# Nanobody substitutions against a Serendipita indica DUF676 protein

The nanobody covers a loop-rich surface of a DUF676 domain-containing protein from Serendipita indica. Exposed aspartates and histidines lie beside an aromatic patch, where helical tryptophans meet residues from a strand. All structures and outcomes here come from calculation, not from binding experiments.

Target sequence: MSKPEIKDYGFKELFPGKEPVVDVVAIHGLDGHRENTWTDGGILWLRHFLPLSLPRARVLTYGYDADTQHETCVSTQNIHRHAQKLAQSLSMNRKDDPRRPIIFIAHDLGGIILKKVYQMNDNSTRC

Starting nanobody: EVQLVESGGGLVQAGGSLGLSCSASGLTVSKRAMGWYRQAPGKQREFVARILYRGNIMYADTVKGRFTISRDNAKNTVYLQMNSLKPEDTAVYYCSSRGGFFGTYWGQGTLVTVSS

Predicted starting complex, target first:
């Protein structure tokens, strides 16, 4: 596993929060990155600004391979696989306080993946 | 403030070559998906080329083998080298940046005219 892969994928905690009462979870979109997507003007606002407004939020960002292979195409199989990985990773990341509320910030494809996660959970409940 | 400024457009004869530049400020080209699009009169803007933050590159089929996208991270600049130009390559060429939360950024465009 290469250095860029370790730095690009999975969860990264940007701010632990002061006695946290909520998790803020950011999910980037197409051609995005778990830090670059949330950086504007050279400033990663999830790390540098968001804690000023939400000091009791634990701030997480999630990276996955959202690189386009064609002009705009992303396969349904890739969406499902990403949703499974996100759900599993989120559960593991939150195992110490699994009932803490979550606020999601999703961009572009990240919103579609998040929606797929909730569809999987609803279906499992009905089984 | 994000700005993308294209340069290098002009008039060129069919079969010729032209190099475009996109100078970026307010963002880092190595950390975004940077691309070129073009819009011919009366047509929709179409994809030309994209270079992803990891360096992966893709081209529209209509330009593959003739155009080359590249970037110079030290100059914060993206390039489009256009070879074997055809009259149907005539368009306004736009530099773009995507993959950021606050949206896609566009330059003002640079006109490329390819004459017969």
């Amino acid at each position: 596993m290469s250095k860029p892969e370790i730095k690009d994928y999975g969860f990264k905690e940007l701010f632990p929060g002061k006695e946290p009462v909520v998790d803020v979870v950011a999910i980037h979109g197409l051609d995005g990155h778990r830090e670059n997507t949330w950086t504007d003007g050279g400033i990663l606002w999830l790390r540098h600004f968001l804690p000023l407004s939400l000091p009791r939020a634990r701030v997480l960002t999630y990276g996955y391979d959202a690189d386009t292979q064609h002009e705009t195409c992303v396969s349904t199989q890739n969406i499902h696989r990403h949703a499974q990985k996100l759900a599993q990773s989120l559960s593991m990341n939150r195992k110490d306080d699994p009932r803490r509320p979550i606020i999601f910030i999703a961009h572009d494809l990240g919103g579609i993946i998040l929606k797929k996660v909730y569809q999987m959970n609803d279906n499992s409940t009905r089984c | 403030e994000v700005q993308l400024v294209e340069s290098g457009g002009g008039l060129v004869q069919a079969g010729g070559s032209l190099g475009l530049s996109c100078s970026a400020s307010g963002l880092t080209v190595s950390k975004r998906a940077m691309g070129w699009y073009r819009q011919a009169p009366g047509k929709q803007r179409e994809f030309v080329a994209r270079i992803l933050y990891r360096g992966n590159i893709m081209y529209a089929d209509t330009v593959k083998g003739r155009f080359t996208i590249s970037r110079d991270n030290a100059k914060n600049t993206v390039y489009l080298q256009m070879n074997s130009l055809k009259p149907e390559d005539t368009a306004v060429y736009y530099c773009s940046s995507r993959g950021g939360f606050f949206g896609t950024y566009w330059g003002q465009g640079t006109l490329v005219t390819v004459s017969s």

Numbering is sequential along each chain, with no antibody scheme applied. Each round modifies the running best and is compared with it.

## CDR3 and CDR1 at the aromatic patch

Round 1 makes the CDR3 substitution F101W, and predicted binding is reduced. The original phenylalanine rests against target T37, W38, W45, I105 and H107, with a backbone hydrogen bond to T37. Tryptophan keeps most of this and adds a backbone bond to H107. However, it stops packing against T37, and the binder's F102 loses target W45. The larger ring may disturb how these neighboring side chains share the patch.

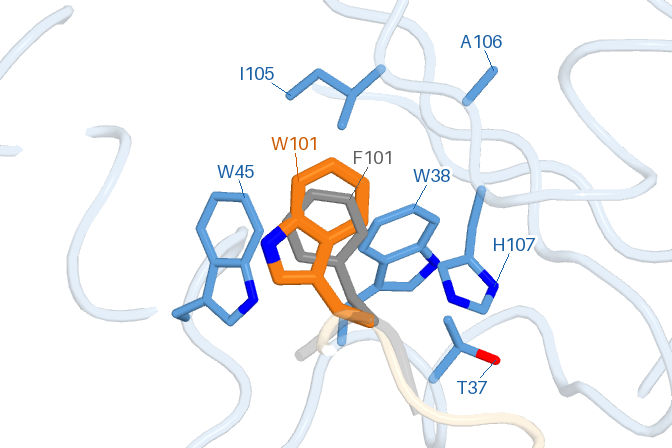
F101W near target T37, W38, W45, I105 and H107, with the old side chain gray, the new one orange and target residues blue. These views use one predicted model apiece and draw its polar contacts as dashes; a bond that most other predictions lack is treated as absent in the text.

Round 2 tries R32L in CDR1, which scores below the running best. Arginine donates a hydrogen bond to the backbone of target T39, whereas leucine only grazes target N36. The likely problem is that a contact is given up with almost nothing to replace it.

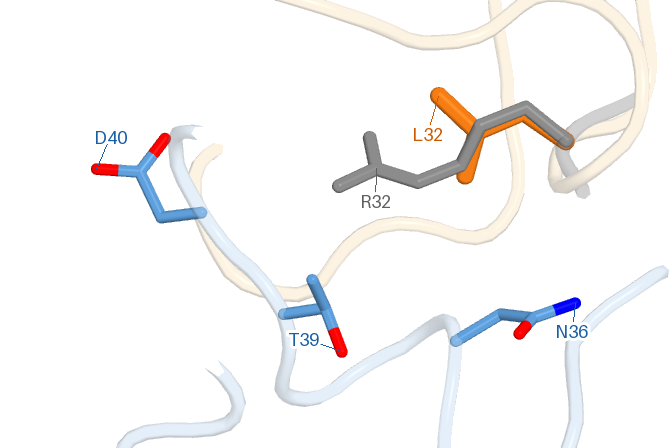
R32L beside target N36, T39 and D40.

In round 3, G99A in CDR3 is predicted to be strongly deleterious. The glycine backbone hydrogen-bonds to target T37, but alanine loses that bond and hardly reaches the residue. Such a large cost for one methyl group suggests either very little room or a backbone conformation that only glycine adopts comfortably.

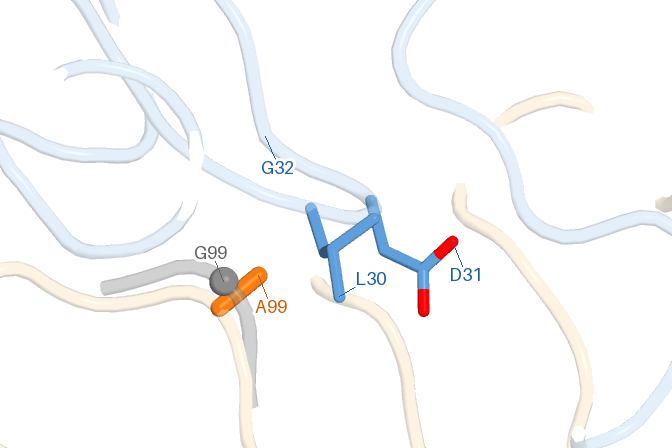
G99A beside target L30, D31 and G32.

## The central aspartate and the surrounding rim

Round 4 combines G26S in CDR1 with R98L in CDR3, and predicted affinity is much lower. G26 has a backbone hydrogen bond to target G41, and R98 forms a salt bridge with target D31. Neither replacement holds a steady contact. Taking a positive partner away from D31 is a plausible cause, although the pair does not separate the two effects.

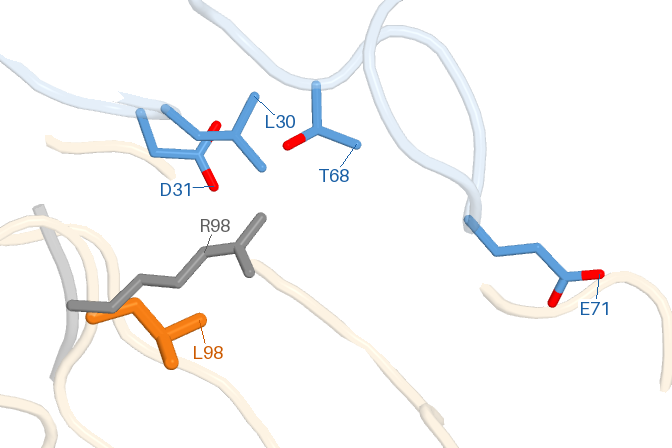
R98L with target L30, D31, T68 and E71.

Round 5 brings Y53R and M58Q into CDR2, a pair strongly disfavored by the calculation. In the running best, Y53 lies against target H33, and M58 against target T68 and H70. Both replacements are more polar and may suit these packing roles poorly. The variant has no reliable modelled binding position, so its contacts cannot tell us which matters more.

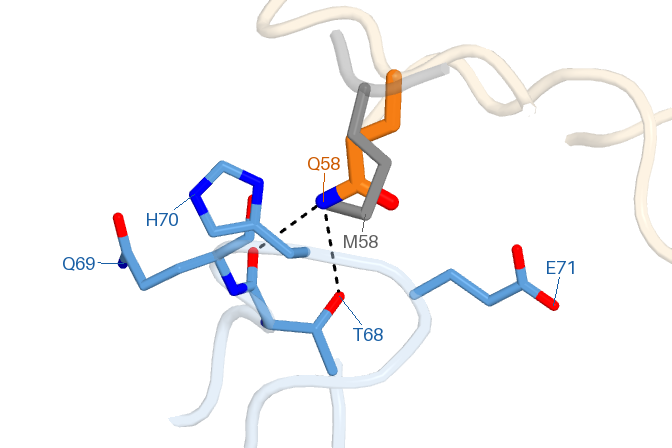
M58Q near target T68, Q69, H70 and E71.

With G26W in CDR1 and F102N in CDR3, round 6 leaves predicted binding essentially unchanged. Tryptophan gives up the backbone bond to target G41 and merely brushes D40 and G41. Asparagine exchanges the phenylalanine's packing on target D40 and W45 for a hydrogen bond to D40, while binder F101 loses target I105 and H107.

The new bond may offset some of these losses. The G41 bond also looks dispensable, which points toward R98L as the likelier culprit in round 4. The pair is not carried forward.

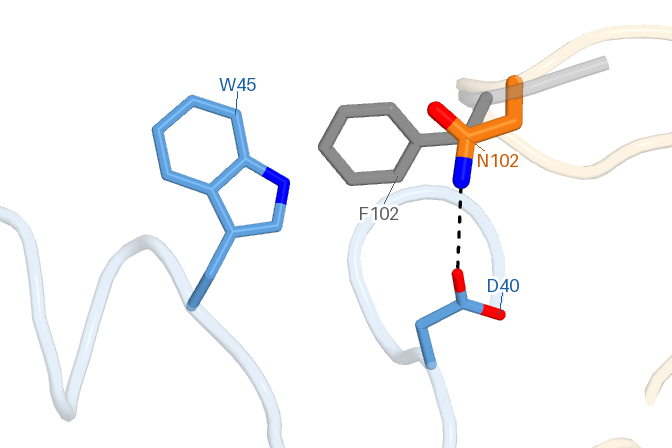
F102N beside target D40 and W45.

Round 7 pairs K31H in CDR1 with F101S in CDR3 and scores below the running best. Histidine still touches target N36 but lacks the lysine's backbone hydrogen bond to it. Serine makes hydrogen bonds to target T37, W45 and H107, yet all the ring's packing disappears. Elsewhere, binder F102 loses target W45, and binder R54 stops packing on target Y9. Polar bonds may be poor compensation for covering an aromatic surface, though K31H could share the cost.

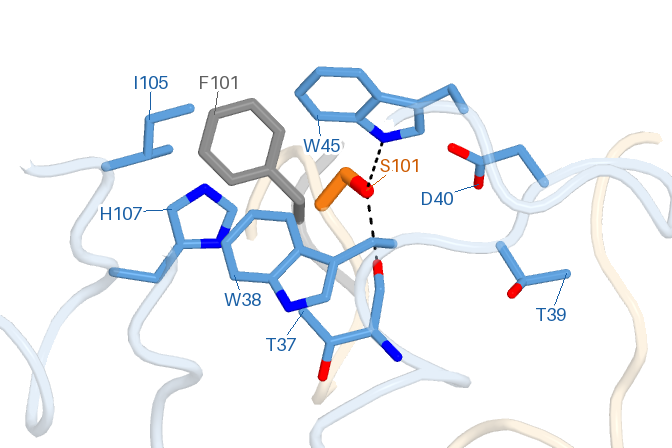
F101S among target T37, W38, W45, I105 and H107.

Round 8 tests R50Q alone in CDR2, and predicted binding is greatly reduced. Arginine both forms a salt bridge with target D31 and hydrogen-bonds to target T68. Glutamine preserves the T68 bond but, being neutral, cannot supply the salt bridge. Framework residue F47 also loses its contact with target E71. This single substitution is good evidence that charge pairing at D31 matters in the model.

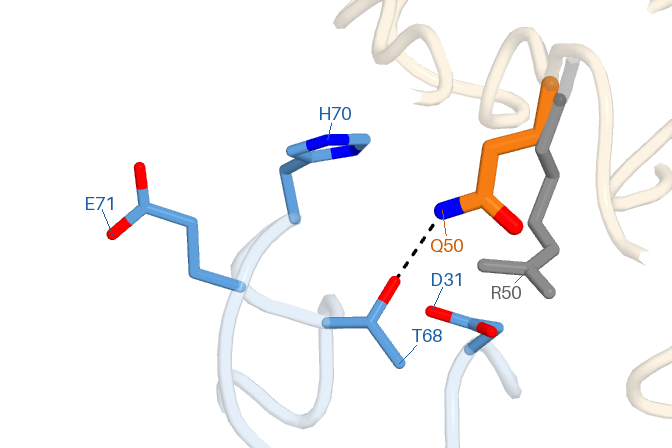
R50Q with target D31, T68, H70 and E71.

## The CDR loops along the target's helical stretch

Round 9 places R32F in CDR1, and predicted affinity is higher. The arginine's hydrogen bond to target T39 goes, and phenylalanine settles against target N36. CDR3 contacts shift too: binder F102 gains target W38 and T39, while F101 lets go of target W45.

Leucine also lost the T39 bond but scarcely reached N36. The difference suggests that a broad, flat ring more than repays that loss, perhaps partly by helping F102 seat itself. The R32F design becomes the running best.

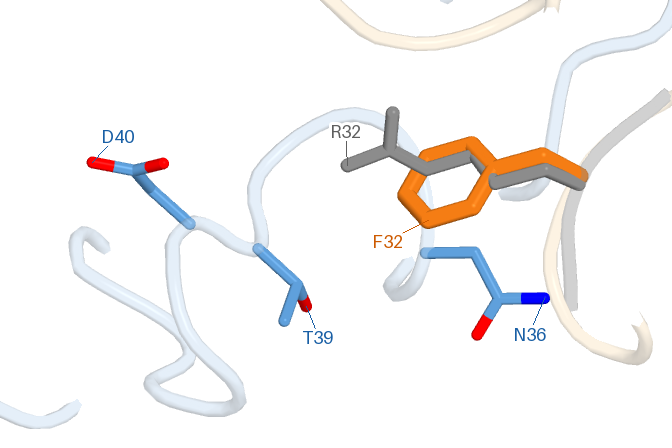
R32F next to target N36, T39 and D40.

Round 10 adds A33H in CDR1 and G100T in CDR3, and the variant scores far below the running best. A33 sits against target D31, and the G100 backbone hydrogen-bonds to target H107. Both substitutions put bulk where small residues approach the target closely. Crowding by the histidine ring or the branched threonine is plausible, but the model finds no dependable arrangement to inspect.

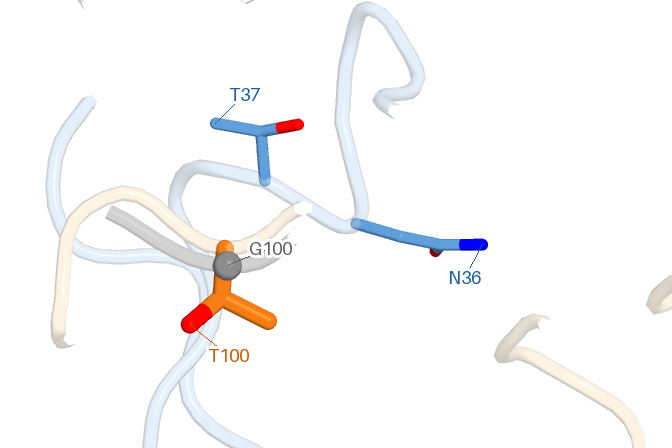
G100T near target N36 and T37.

In round 11, L52F in CDR2 and G99R in CDR3 are predicted to be strongly deleterious together. L52 lies against target D31 and D67, and G99 supplies its backbone bond to target T37. The variant cannot be placed with confidence. Since even alanine is costly at 99, arginine could account for the result, leaving the effect of L52F unknown.

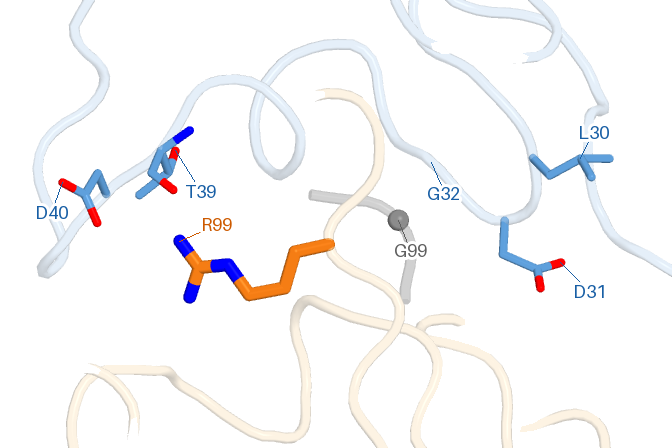
G99R, with the variant laid onto the earlier design's pose, near target L30, D31, G32, T39 and D40.

Round 12 makes two CDR3 substitutions, G99K and F102E, and predicted affinity is again much lower. No convincing complex emerges. Lysine replaces the glycine that bonds to target T37, while glutamate removes a ring that covers target W38, T39, D40 and W45. A negative charge beside D40 could be repulsive, but the side chain at 99 may be trouble enough.

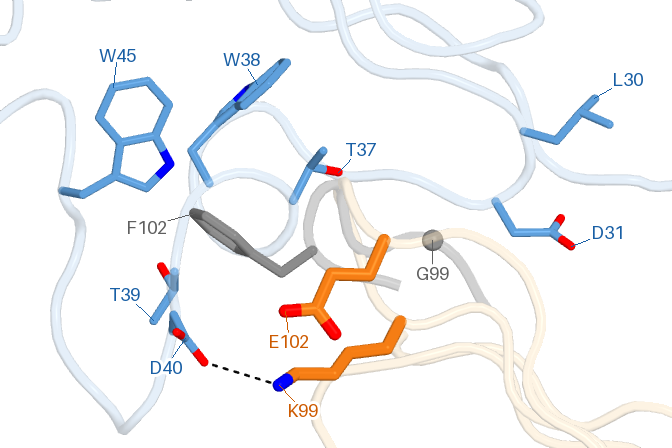
F102E and G99K near target D31, T37, W38, T39, D40 and W45.

Round 13 introduces L52H in CDR2 and F101H in CDR3, which the calculation strongly disfavors. H52 retains the leucine's contacts with target D31 and D67 and adds hydrogen bonds to both, and to the T68 backbone. H101 stays against target W38 and H107, picks up W45, and trades packing on T37 for further hydrogen bonding. Meanwhile, binder F102 loses target W38, T39 and W45.

The new contacts alone would not suggest such a large drop. Burying polar rings may cost more than their bonds return. It is also notable that every variant replacing F101 costs F102 its contact with W45.

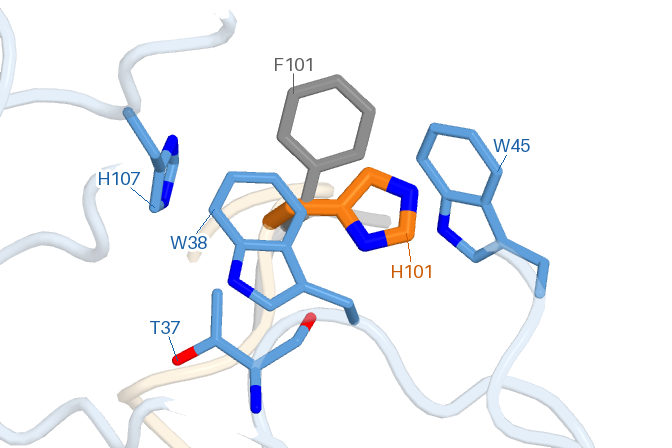
F101H among target T37, W38, W45 and H107.

## CDR2 near the target's N-terminus

For round 14, R54E in CDR2 accompanies G99N in CDR3, and predicted binding is greatly reduced. R54 packs against and hydrogen-bonds to target Y9, and forms a salt bridge with target D67. Glutamate would put like charges together there, while asparagine replaces the glycine that bonds to target T37. The modelled complex is too uncertain to distinguish these explanations.

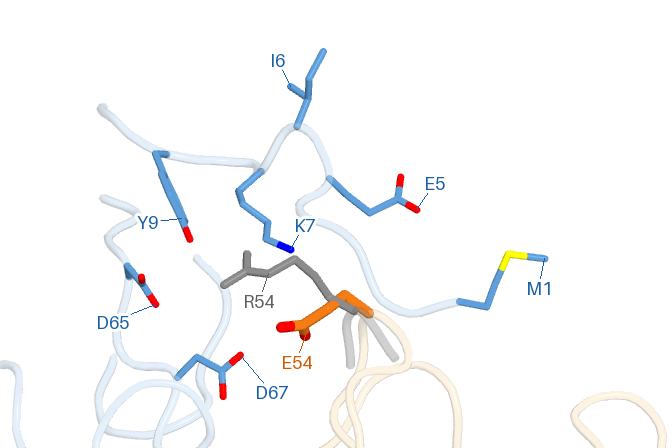
R54E near target K7, Y9, D65 and D67.

Round 15 combines R54H in CDR2 with G100S in CDR3 and is predicted to be beneficial. Histidine gives up target Y9 and the salt bridge, instead packing against target P4 and D67 and hydrogen-bonding to D67. Serine keeps the glycine's backbone bond to target H107.

A compact ring that can donate a hydrogen bond seems to suit this edge, and position 100 evidently has room for a small side chain. The visible contact changes are at 54, but neither substitution is tested alone, so the gain belongs to the pair. Both join R32F in the running best.

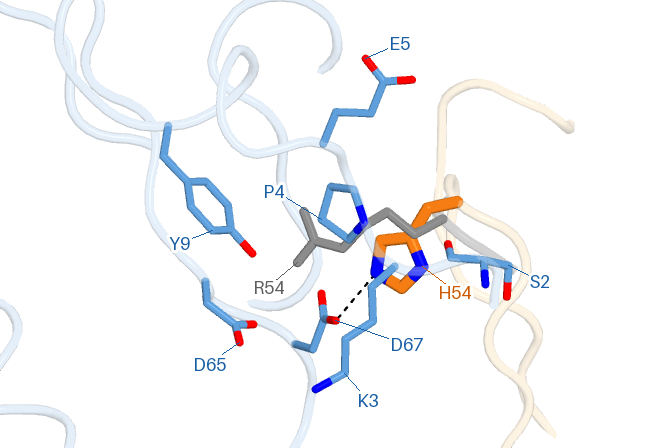
R54H near target K3, P4, Y9, D65 and D67.

Round 16 tries N56D in CDR2, which is predicted to be neutral. Asparagine makes only glancing contact with target K3 and D67, and aspartate has no persistent contact. The position probably contributes little either way, and N56 stays.

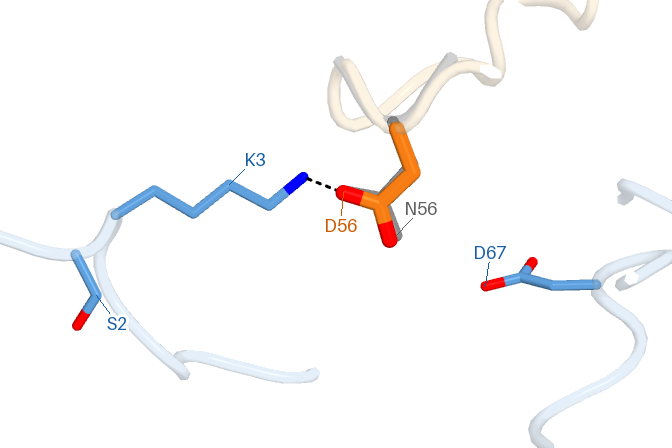
N56D near target S2, K3 and D67.

## The interface as a whole

The best design overall carries R32F, R54H and G100S. It scores far above the starting nanobody, and its interface is predicted with confidence.

Final nanobody: EVQLVESGGGLVQAGGSLGLSCSASGLTVSKFAMGWYRQAPGKQREFVARILYHGNIMYADTVKGRFTISRDNAKNTVYLQMNSLKPEDTAVYYCSSRGSFFGTYWGQGTLVTVSS

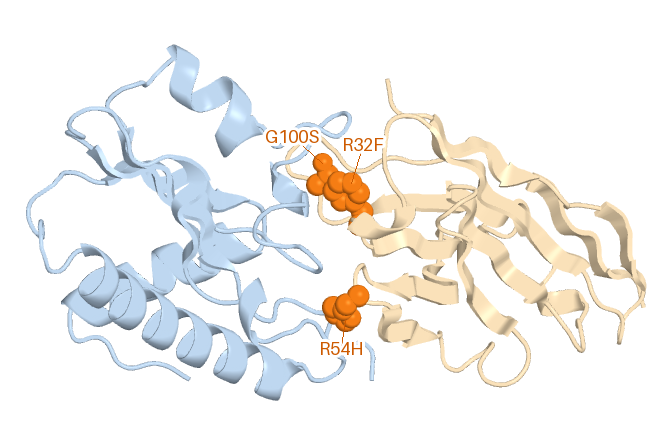
The final complex, with the target pale blue, the binder pale orange and side chains that differ from the start as orange spheres.

The predictions favor positive charge around target D31, supplied by binder R50 and R98, with the clearest evidence for R50. On the aromatic patch they favor phenylalanine at binder 101, covering target T37, W38, I105 and H107. Binder F102 covers the adjacent surface, although a variant with asparagine there scores about the same. Binder 32 does best with an aromatic ring against target N36, and binder 99 with glycine, whose backbone bonds to target T37.

Histidine at binder 54, against target P4 and D67, is favored together with serine at 100. Binder K31, A33, L52, Y53 and M58 provide supporting contacts and are reasonable to keep, though each is changed only in a pair. Positions 26 and 56 appear more permissive.

The changes the predictions argue against are adding a side chain at 99, removing the arginines around target D31, and replacing F101 with a larger or more polar residue. Acidic side chains facing target D40 or D67 are also suspect, on weaker evidence. On this modelled surface, extra hydrogen bonds do not reliably make up for lost aromatic packing.